Tuning a minibinder against an archaeal phosphoribosyltransferase

The chemical problem at this site is that aromatic rings sit among acidic side chains, with a patch of alanines and glycines nearby. A binder has to cover nonpolar surface without stranding the charges and backbone groups around it. The target was a phosphoribosyltransferase from Candidatus Woesearchaeota archaeon, and the binder had 94 residues.

Target sequence: MIFKDRHEAGQQLARELSKYKNKKDVIVLGIPRGGVEVAFNIAKTLKVPLSIVVTKKIGHPFESEFAIGAVSPGGHYSINKQYQAEAGEGYIKNTIKELTKEINRRYKEYTNEKLPKLKNKIVILVDDGLATGFTMLSAVEYVQSQNPKKIIVAIPVAAQDSFEKVKAAANEVVCLQIPVFFAAVGGFYQNFMQLEDEEVKYYLKEGKKYC

Starting binder: SDVLDVVVKRRVDRNGNRYLVVKIRFSRPPFDAAAELFRRFGDGDDDELQRIIDDFGYDDVDVSDYELVDYEFPDNGDRTVIILLRKLRPKPRR

Predicted starting complex, target first:
């Protein structure tokens, strides 16, 4: 199955989450940038608040574009243990520190708000897919640190290994597809255009109209 | 061909293991081409990867000397794949 776009994927996920419609203690958190479009469609349908979890990938020392982990707010992170010793504790610690600062700056640029209060909330974390799962796992770690009532992960498509890791970390996972052959998230969408920062801001603003 | 650019970097870790980092940029989303490339490589058929590398001037690289360690789509498959290869160790002769 191939989704037409992130709007369709979000609409399908929202149907699977209908039991959370109009719930006062539910919040949807999208992972920018593409995850916000999926999350908007869920939050709009459920009529619940929408916010974001800014994440940044940890690059391999040999190649910064090759992700070996990810960081979320507060310096919460997930890292591939296979590369942890090779990268070195100093590199990882310093990288997390710098990425945490950038995460805080980016969050303020997108929202101009304080981080949402997640204590005792049912939190629905959303991305447009799970390849390695680093970004989602780091986001789950962050949300767990905020003492939520429940953590739900909602994603349209996931690699099998990443699905299992996320399923072990969250209270509930709603996933539409776990394909046998997985190369990249974009391969499961007919239209997978990169979202711009202004589109993220647009969805955050528009989301307020529905809750 | 949809391949626009290839960059090959040589790296060595603390233990002396040798690596190639192969970054391929495509003119369009590489989903089908990348899937086929990795399927063939998994079957021991490295001819396509070797040809891509050769076409961009890396005649001194023999992909058959390496094993696939991992790969990544840093733009979620928009244009780019990065392939990490580790040099195979020769077996000791007895």
């Amino acid at each position: 199955m191939i989704f037409k776009d992130r709007h369709e994927a979000g609409q399908q996920l929202a149907r699977e989450l209908s039991k959370y419609k109009n719930k006062k203690d539910v919040i949807v958190l999208g992972i920018p940038r593409g995850g916000v479009e999926v999350a908007f469609n869920i939050a709009k349908t459920l009529k619940v608040p929408l916010s974001i979890v800014v994440t940044k990938k940890i690059g391999h020392p040999f190649e910064s574009e090759f992700a070996i982990g990810a960081v979320s707010p507060g310096g919460h992170y997930s890292i591939n243990k296979q590369y942890q010793a090779e990268a070195g504790e100093g590199y990882i610690k310093n990288t997390i520190k710098e990425l945490t600062k950038e995460i805080n700056r980016r969050y303020k640029e997108y929202t101009n708000e304080k981080l949402p209060k997640l204590k005792n909330k049912i939190v629905i974390l959303v991305d447009d897919g799970l390849a390695t799962g680093f970004t989602m796992l780091s986001a789950v770690e962050y949300v767990q640190s905020q003492n939520p009532k429940k953590i739900i992960v909602a994603i349209p498509v996931a690699a099998q290994d990443s699905f299992e890791k996320v399923k072990a970390a969250a209270n509930e996972v709603v996933c539409l597809q776990i394909p046998v052959f997985f190369a990249a998230v974009g391969g499961f969408y007919q239209n997978f255009m990169q979202l711009e920062d202004e589109e993220v801001k647009y969805y955050l603003k528009e989301g307020k109209k529905y809750c | 061909s949809d391949v626009l650019d290839v960059v090959v970097k040589r790296r060595v870790d603390r233990n002396g293991n040798r690596y190639l980092v192969v970054k391929i940029r495509f003119s369009r989303p590489p989903f089908d081409a990348a899937a086929e490339l990795f399927r063939r490589f998994g079957d021991g058929d490295d001819d396509e990867l070797q040809r891509i590398i050769d076409d961009f001037g890396y005649d001194d690289v023999d992909v058959s000397d390496y094993e696939l360690v991992d790969y990544e789509f840093p733009d979620n498959g928009d244009r780019t794949v990065i392939i990490l290869l580790r040099k195979l160790r020769p077996k000791p002769r007895r």

All structures and effects came from comparing computer predictions, and nothing was measured. Each variant was built on the best design so far, called the parent, and carried several changes, so the explanations are inferences.

The p.Tyr71Phe/p.Glu72Gln mutant was predicted to bind more avidly than its parent, the starting design. In the binder's third strand, Glu72 had formed a salt bridge with target Lys57. Gln72 gave that up but stayed against target Phe66, packed on Ala67 and hydrogen-bonded to its backbone. A neutral amide, able to donate as well as accept, plausibly suited that spot. Binder residue 71 only grazed the target either way. Both changes were kept.

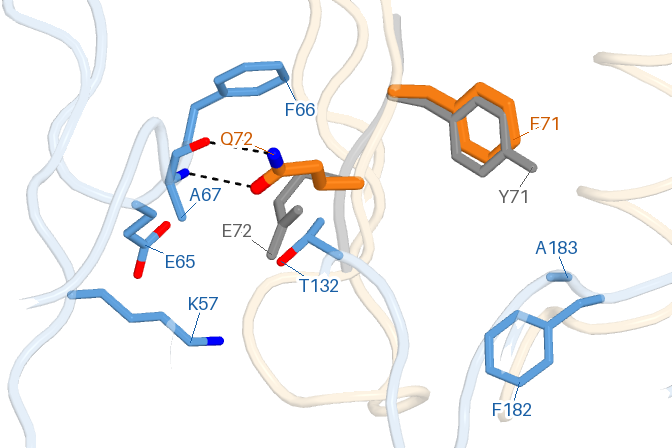
Binder changes p.Tyr71Phe/p.Glu72Gln near target Lys57, Phe66 and Ala67, with old side chains gray, new ones orange and target residues blue. In every panel, a dashed line is a polar contact in that particular model; the text follows the consensus of the predictions, so the two can differ.

With p.Tyr19Arg/p.Phe31Tyr on the binder, predicted binding went up. Arg19, in the second strand, still lay on target Phe62 but replaced tyrosine's hydrogen bond to Glu86 with a salt bridge. Arginine can serve both a ring and a carboxylate, which may explain the gain. In the binder's helix, Tyr31 covered target Ala184, Gly186 and Gly187 as phenylalanine had. This became the parent.

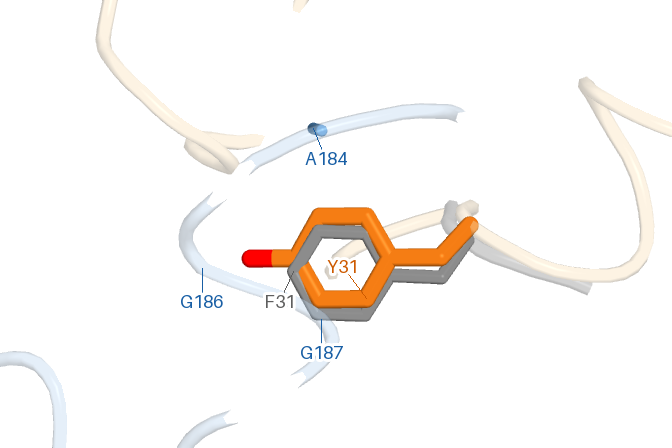
Binder change p.Phe31Tyr beside target Ala184, Gly186 and Gly187.

The p.Arg19Lys/p.Leu84Ile variant was expected to bind less tightly than the parent. Binder Lys19 kept the salt bridge to target Glu86 but left Phe62, perhaps for want of arginine's flat guanidinium. In the fourth strand, Ile84 retained target Phe66 but missed Tyr83, which leucine had reached. Neither change was kept.

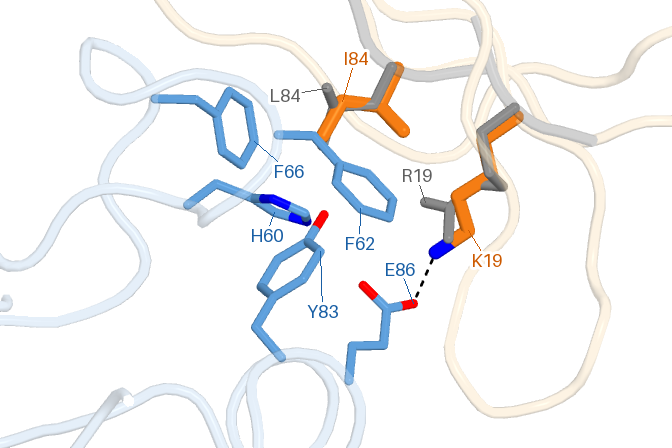
Binder changes p.Arg19Lys/p.Leu84Ile with target Phe62, Phe66, Tyr83 and Glu86.

The p.Arg11Lys/p.Phe73Pro mutant also came out less avid in the model and was dropped. Lys11, in the binder's first strand, rested on target Phe62 as arginine had. Phe73 had covered target Ala183 and Ala184, whereas proline reached only Ala183, and neighbouring binder Gln72 lost its packing on target Ala67. Proline fits poorly in most strands, making it the likelier cause.

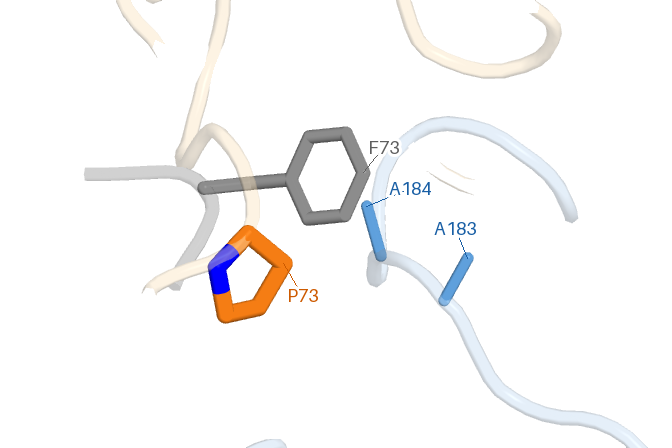
Binder change p.Phe73Pro beside target Ala183 and Ala184.

For p.Arg11Trp/p.Gln72Lys, computed binding fell sharply. Trp11 added target His60 and a hydrogen bond to Glu86, but binder Asp13 and Arg19 came off target Phe62. Lys72 kept target Phe66 while losing both interactions with Ala67, and put a positive charge where glutamate had once paired with Lys57. The parent stayed.

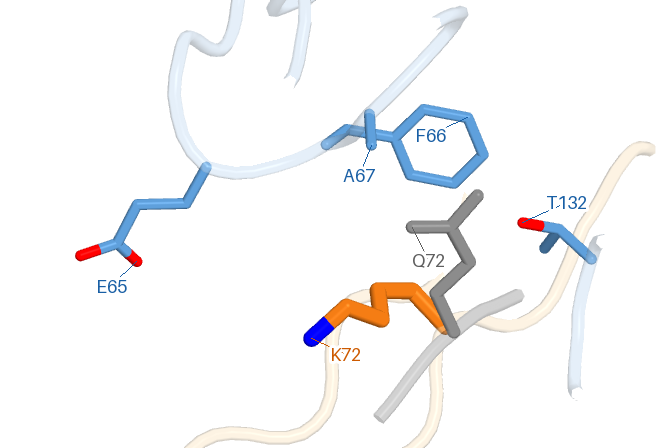
Binder change p.Gln72Lys with target Glu65, Phe66, Ala67 and Thr132.

Taken together, p.Arg19Tyr/p.Ala35Phe/p.Gln72Leu/p.Gly77Trp gave much looser predicted binding. The binder's helical Phe35 and loop Trp77 found target Phe181 and Phe192, respectively, where the small residues had made little contact. However, Tyr19 reduced the salt bridge with target Glu86 to a hydrogen bond, and Leu72 could not hydrogen-bond to Ala67. The new aromatic packing apparently did not compensate, and all four were discarded.

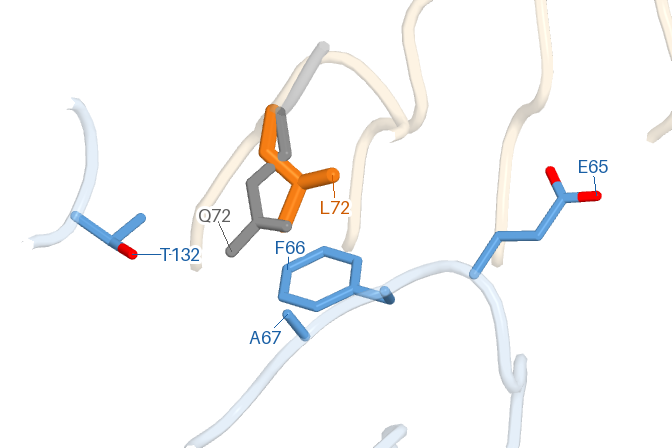
Binder change p.Gln72Leu with target Glu65, Phe66, Ala67 and Thr132.

The p.Val21Ala/p.Leu84Gln mutant was modelled as far less avid than the parent. Val21, in the binder's second strand, had leaned on target Glu63, which alanine was too short to hold. Gln84 kept target Phe66 but lost Tyr83, and binder Asp13 and Arg19 slipped off target Phe62. Thinning this nonpolar face probably cost more than new contacts elsewhere returned, and the parent was retained.

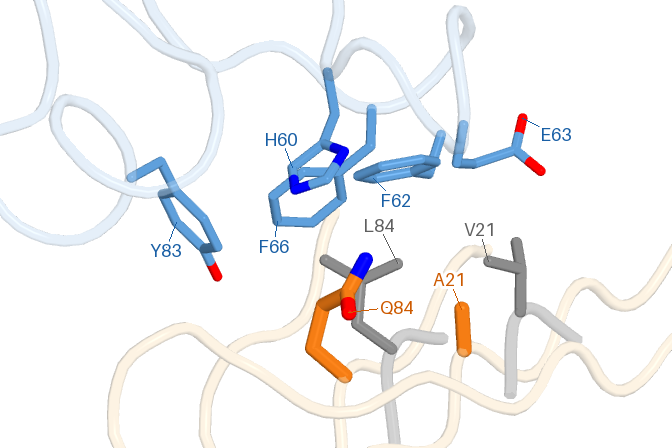
Binder changes p.Val21Ala/p.Leu84Gln with target Glu63, Phe66 and Tyr83.

With p.Asp70Trp/p.Phe71Val/p.Gly77Tyr/p.Ile82Trp, predicted binding dropped steeply, and the model could not place the binder reliably. In the parent, binder Asp70 touched target Phe66 and hydrogen-bonded to Tyr83, while Ile82 fitted against Glu63, Glu65 and Phe66. Two tryptophans might have overcrowded that area, but there were no dependable new contacts to check. Nothing was carried forward.

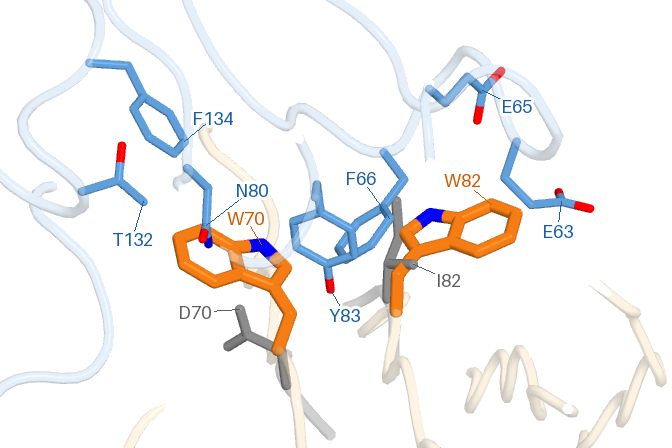
Binder changes p.Asp70Trp/p.Ile82Trp with target Glu63, Glu65, Phe66 and Tyr83.

The p.Val69Ala/p.Gln72Tyr variant was expected to bind much less tightly and was set aside. Tyr72 packed on target Glu65, Phe66 and Ala67 and hydrogen-bonded to Lys57, but lacked glutamine's bond to the Ala67 backbone. Ala69, in the same strand, lost valine's faint contact with target Gln82 and Tyr83. The missing backbone bond may have mattered, though the contacts hardly explain so large a drop.

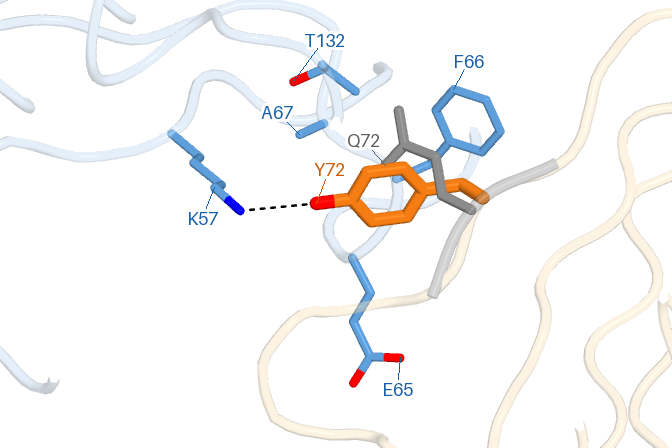
Binder change p.Gln72Tyr with target Lys57, Glu65, Phe66 and Ala67.

The p.Lys9Tyr/p.Tyr31Thr mutant was predicted to bind less avidly, so it too was dropped. In the binder's first strand, Tyr9 only brushed target Glu63, where lysine had made a salt bridge. Thr31 lost the target's Ala184, Gly186 and Gly187 altogether. A patch with so little side chain of its own probably needs a broad ring laid over it.

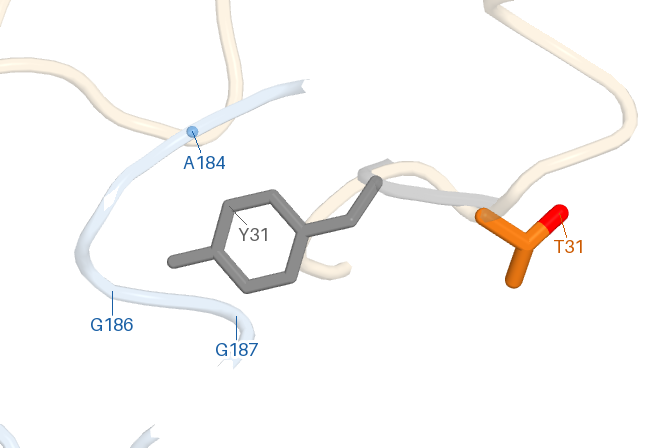
Binder change p.Tyr31Thr beside target Ala184, Gly186 and Gly187.

For p.Asp70Ser/p.Phe73Leu, modelled binding went far down. Ser70 preserved aspartate's contact with target Phe66 and its hydrogen bond to Tyr83, although a neutral hydroxyl is usually a weaker acceptor. Leu73 held target Ala183 but not Ala184, and binder Leu84 traded target Tyr83 for His60. Either change could have been responsible, and neither was kept.

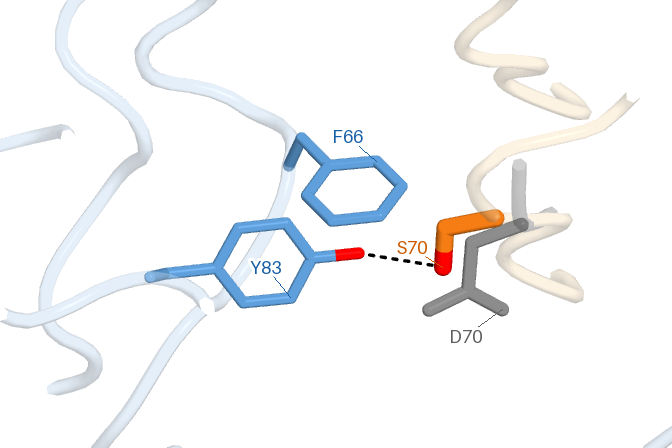
Binder change p.Asp70Ser with target Phe66 and Tyr83.

The p.Asn76Leu/p.Ile82Val variant was expected to hold the target less tightly. In a binder loop, Asn76 had made a backbone-to-backbone hydrogen bond with target Gly186 and packed on Phe192. Leu76 touched Gln194 instead, suggesting the loop had shifted. Binder Val82, one carbon smaller than isoleucine, kept target Phe66 but lost both Glu63 and Glu65. The parent stood.

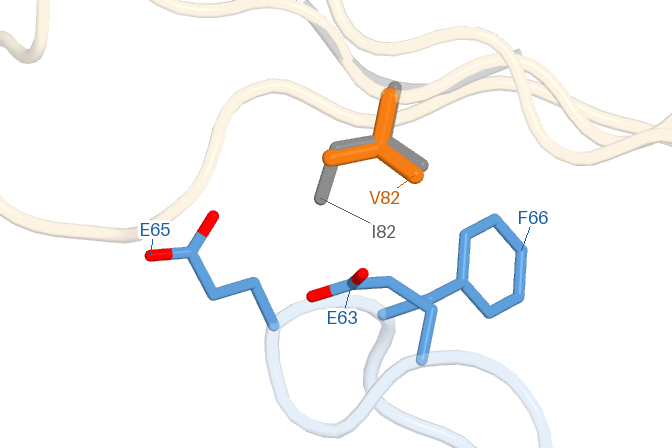
Binder change p.Ile82Val with target Glu63, Glu65 and Phe66.

The p.Arg11Lys/p.Phe26Tyr/p.Pro74Ala/p.Pro92Arg mutant was predicted to bind more avidly and became the parent. Lys11 and Ala74 kept their predecessors' contacts with target Phe62 and Glu65, respectively, while binder residues 26 and 92 stayed clear of the target. Binder Asn76 gained a hydrogen bond to target Glu65, and binder Lys23 packed on target Glu63. Removing Pro74 may have let the loop settle, but no change can be credited alone. Lys11 was evidently tolerable, which added to the suspicion of Pro73 earlier.

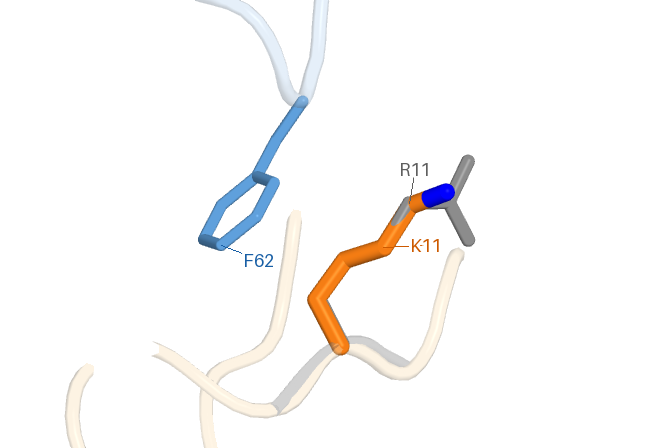
Binder change p.Arg11Lys beside target Phe62.

With p.Lys11Gln/p.Phe73Trp, computed binding fell far below the new parent's. Gln11 swapped packing on target Phe62 for a hydrogen bond to its backbone, and binder Asp13 and Arg19 also left that ring. Trp73 kept target Ala184 and hydrogen-bonded to the Ala183 backbone, but binder Asn76 lost target Glu65. Uncovering Phe62 may have outweighed the new bonds, and both changes were dropped.

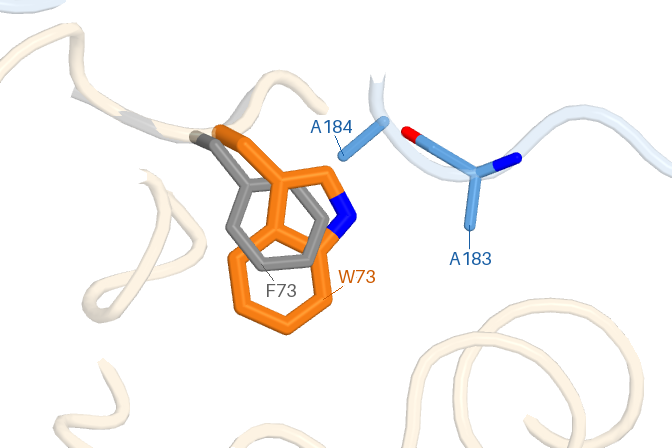
Binder change p.Phe73Trp beside target Ala183 and Ala184.

The p.Asp13Tyr/p.Val69Glu/p.Ala74Arg/p.Asp75Trp variant was expected to bind much less tightly. Tyr13 removed a like-charge pairing with target Glu86 but left Phe62, as did binder Arg19. Glu69 hydrogen-bonded to target Gln82, and Arg74 formed a salt bridge with Glu65, which binder Asn76 let go. Trp75 spread over target Lys57, Gly59, Ser64 and Ala67, at the price of aspartate's salt bridge to Lys57. The losses apparently dominated, and the parent stayed.

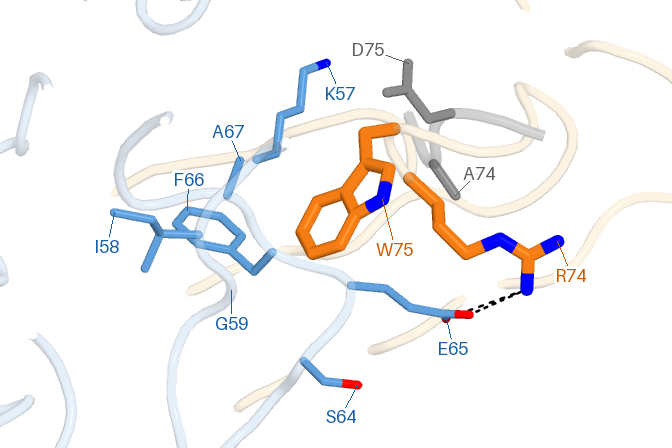
Binder changes p.Ala74Arg/p.Asp75Trp with target Lys57, Gly59, Ser64, Glu65 and Ala67.

The best design overall therefore carried p.Arg11Lys/p.Tyr19Arg/p.Phe26Tyr/p.Phe31Tyr/p.Tyr71Phe/p.Glu72Gln/p.Pro74Ala/p.Pro92Arg. It had a confidently modelled interface and was predicted to bind far better than the start.

Final binder: SDVLDVVVKRKVDRNGNRRLVVKIRYSRPPYDAAAELFRRFGDGDDDELQRIIDDFGYDDVDVSDYELVDFQFADNGDRTVIILLRKLRPKRRR

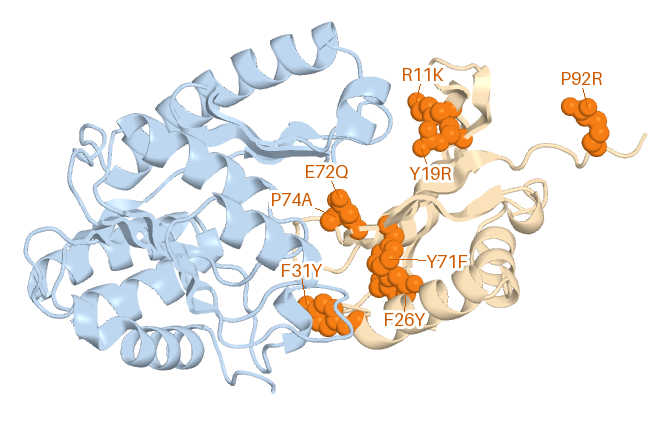
The whole final complex, with the target pale blue, the binder pale orange and side chains that differ from the start as orange spheres.

The predictions favored keeping both exposed target phenylalanines covered. Phe62 took binder Lys11, Asp13 and Arg19, with the arginine also pairing with target Glu86. Phe66 and its neighbours took aliphatic binder Val21, Ile82 and Leu84, plus Asp70 bonding to target Tyr83 and Gln72 bonding to the target's Ala67 backbone. The alanine and glycine patch favored rings, namely binder Tyr31 and Phe73. Binder Lys9 and Lys23 supplied positive charge to the target's Glu63 and Glu65 pair, and binder Asp75 answered target Lys57. Bearing in mind that changes came in groups, the predictions argued against trimming the aliphatic residues, replacing Gln72 or Phe73, and adding tryptophans that bought new contacts at the expense of established ones.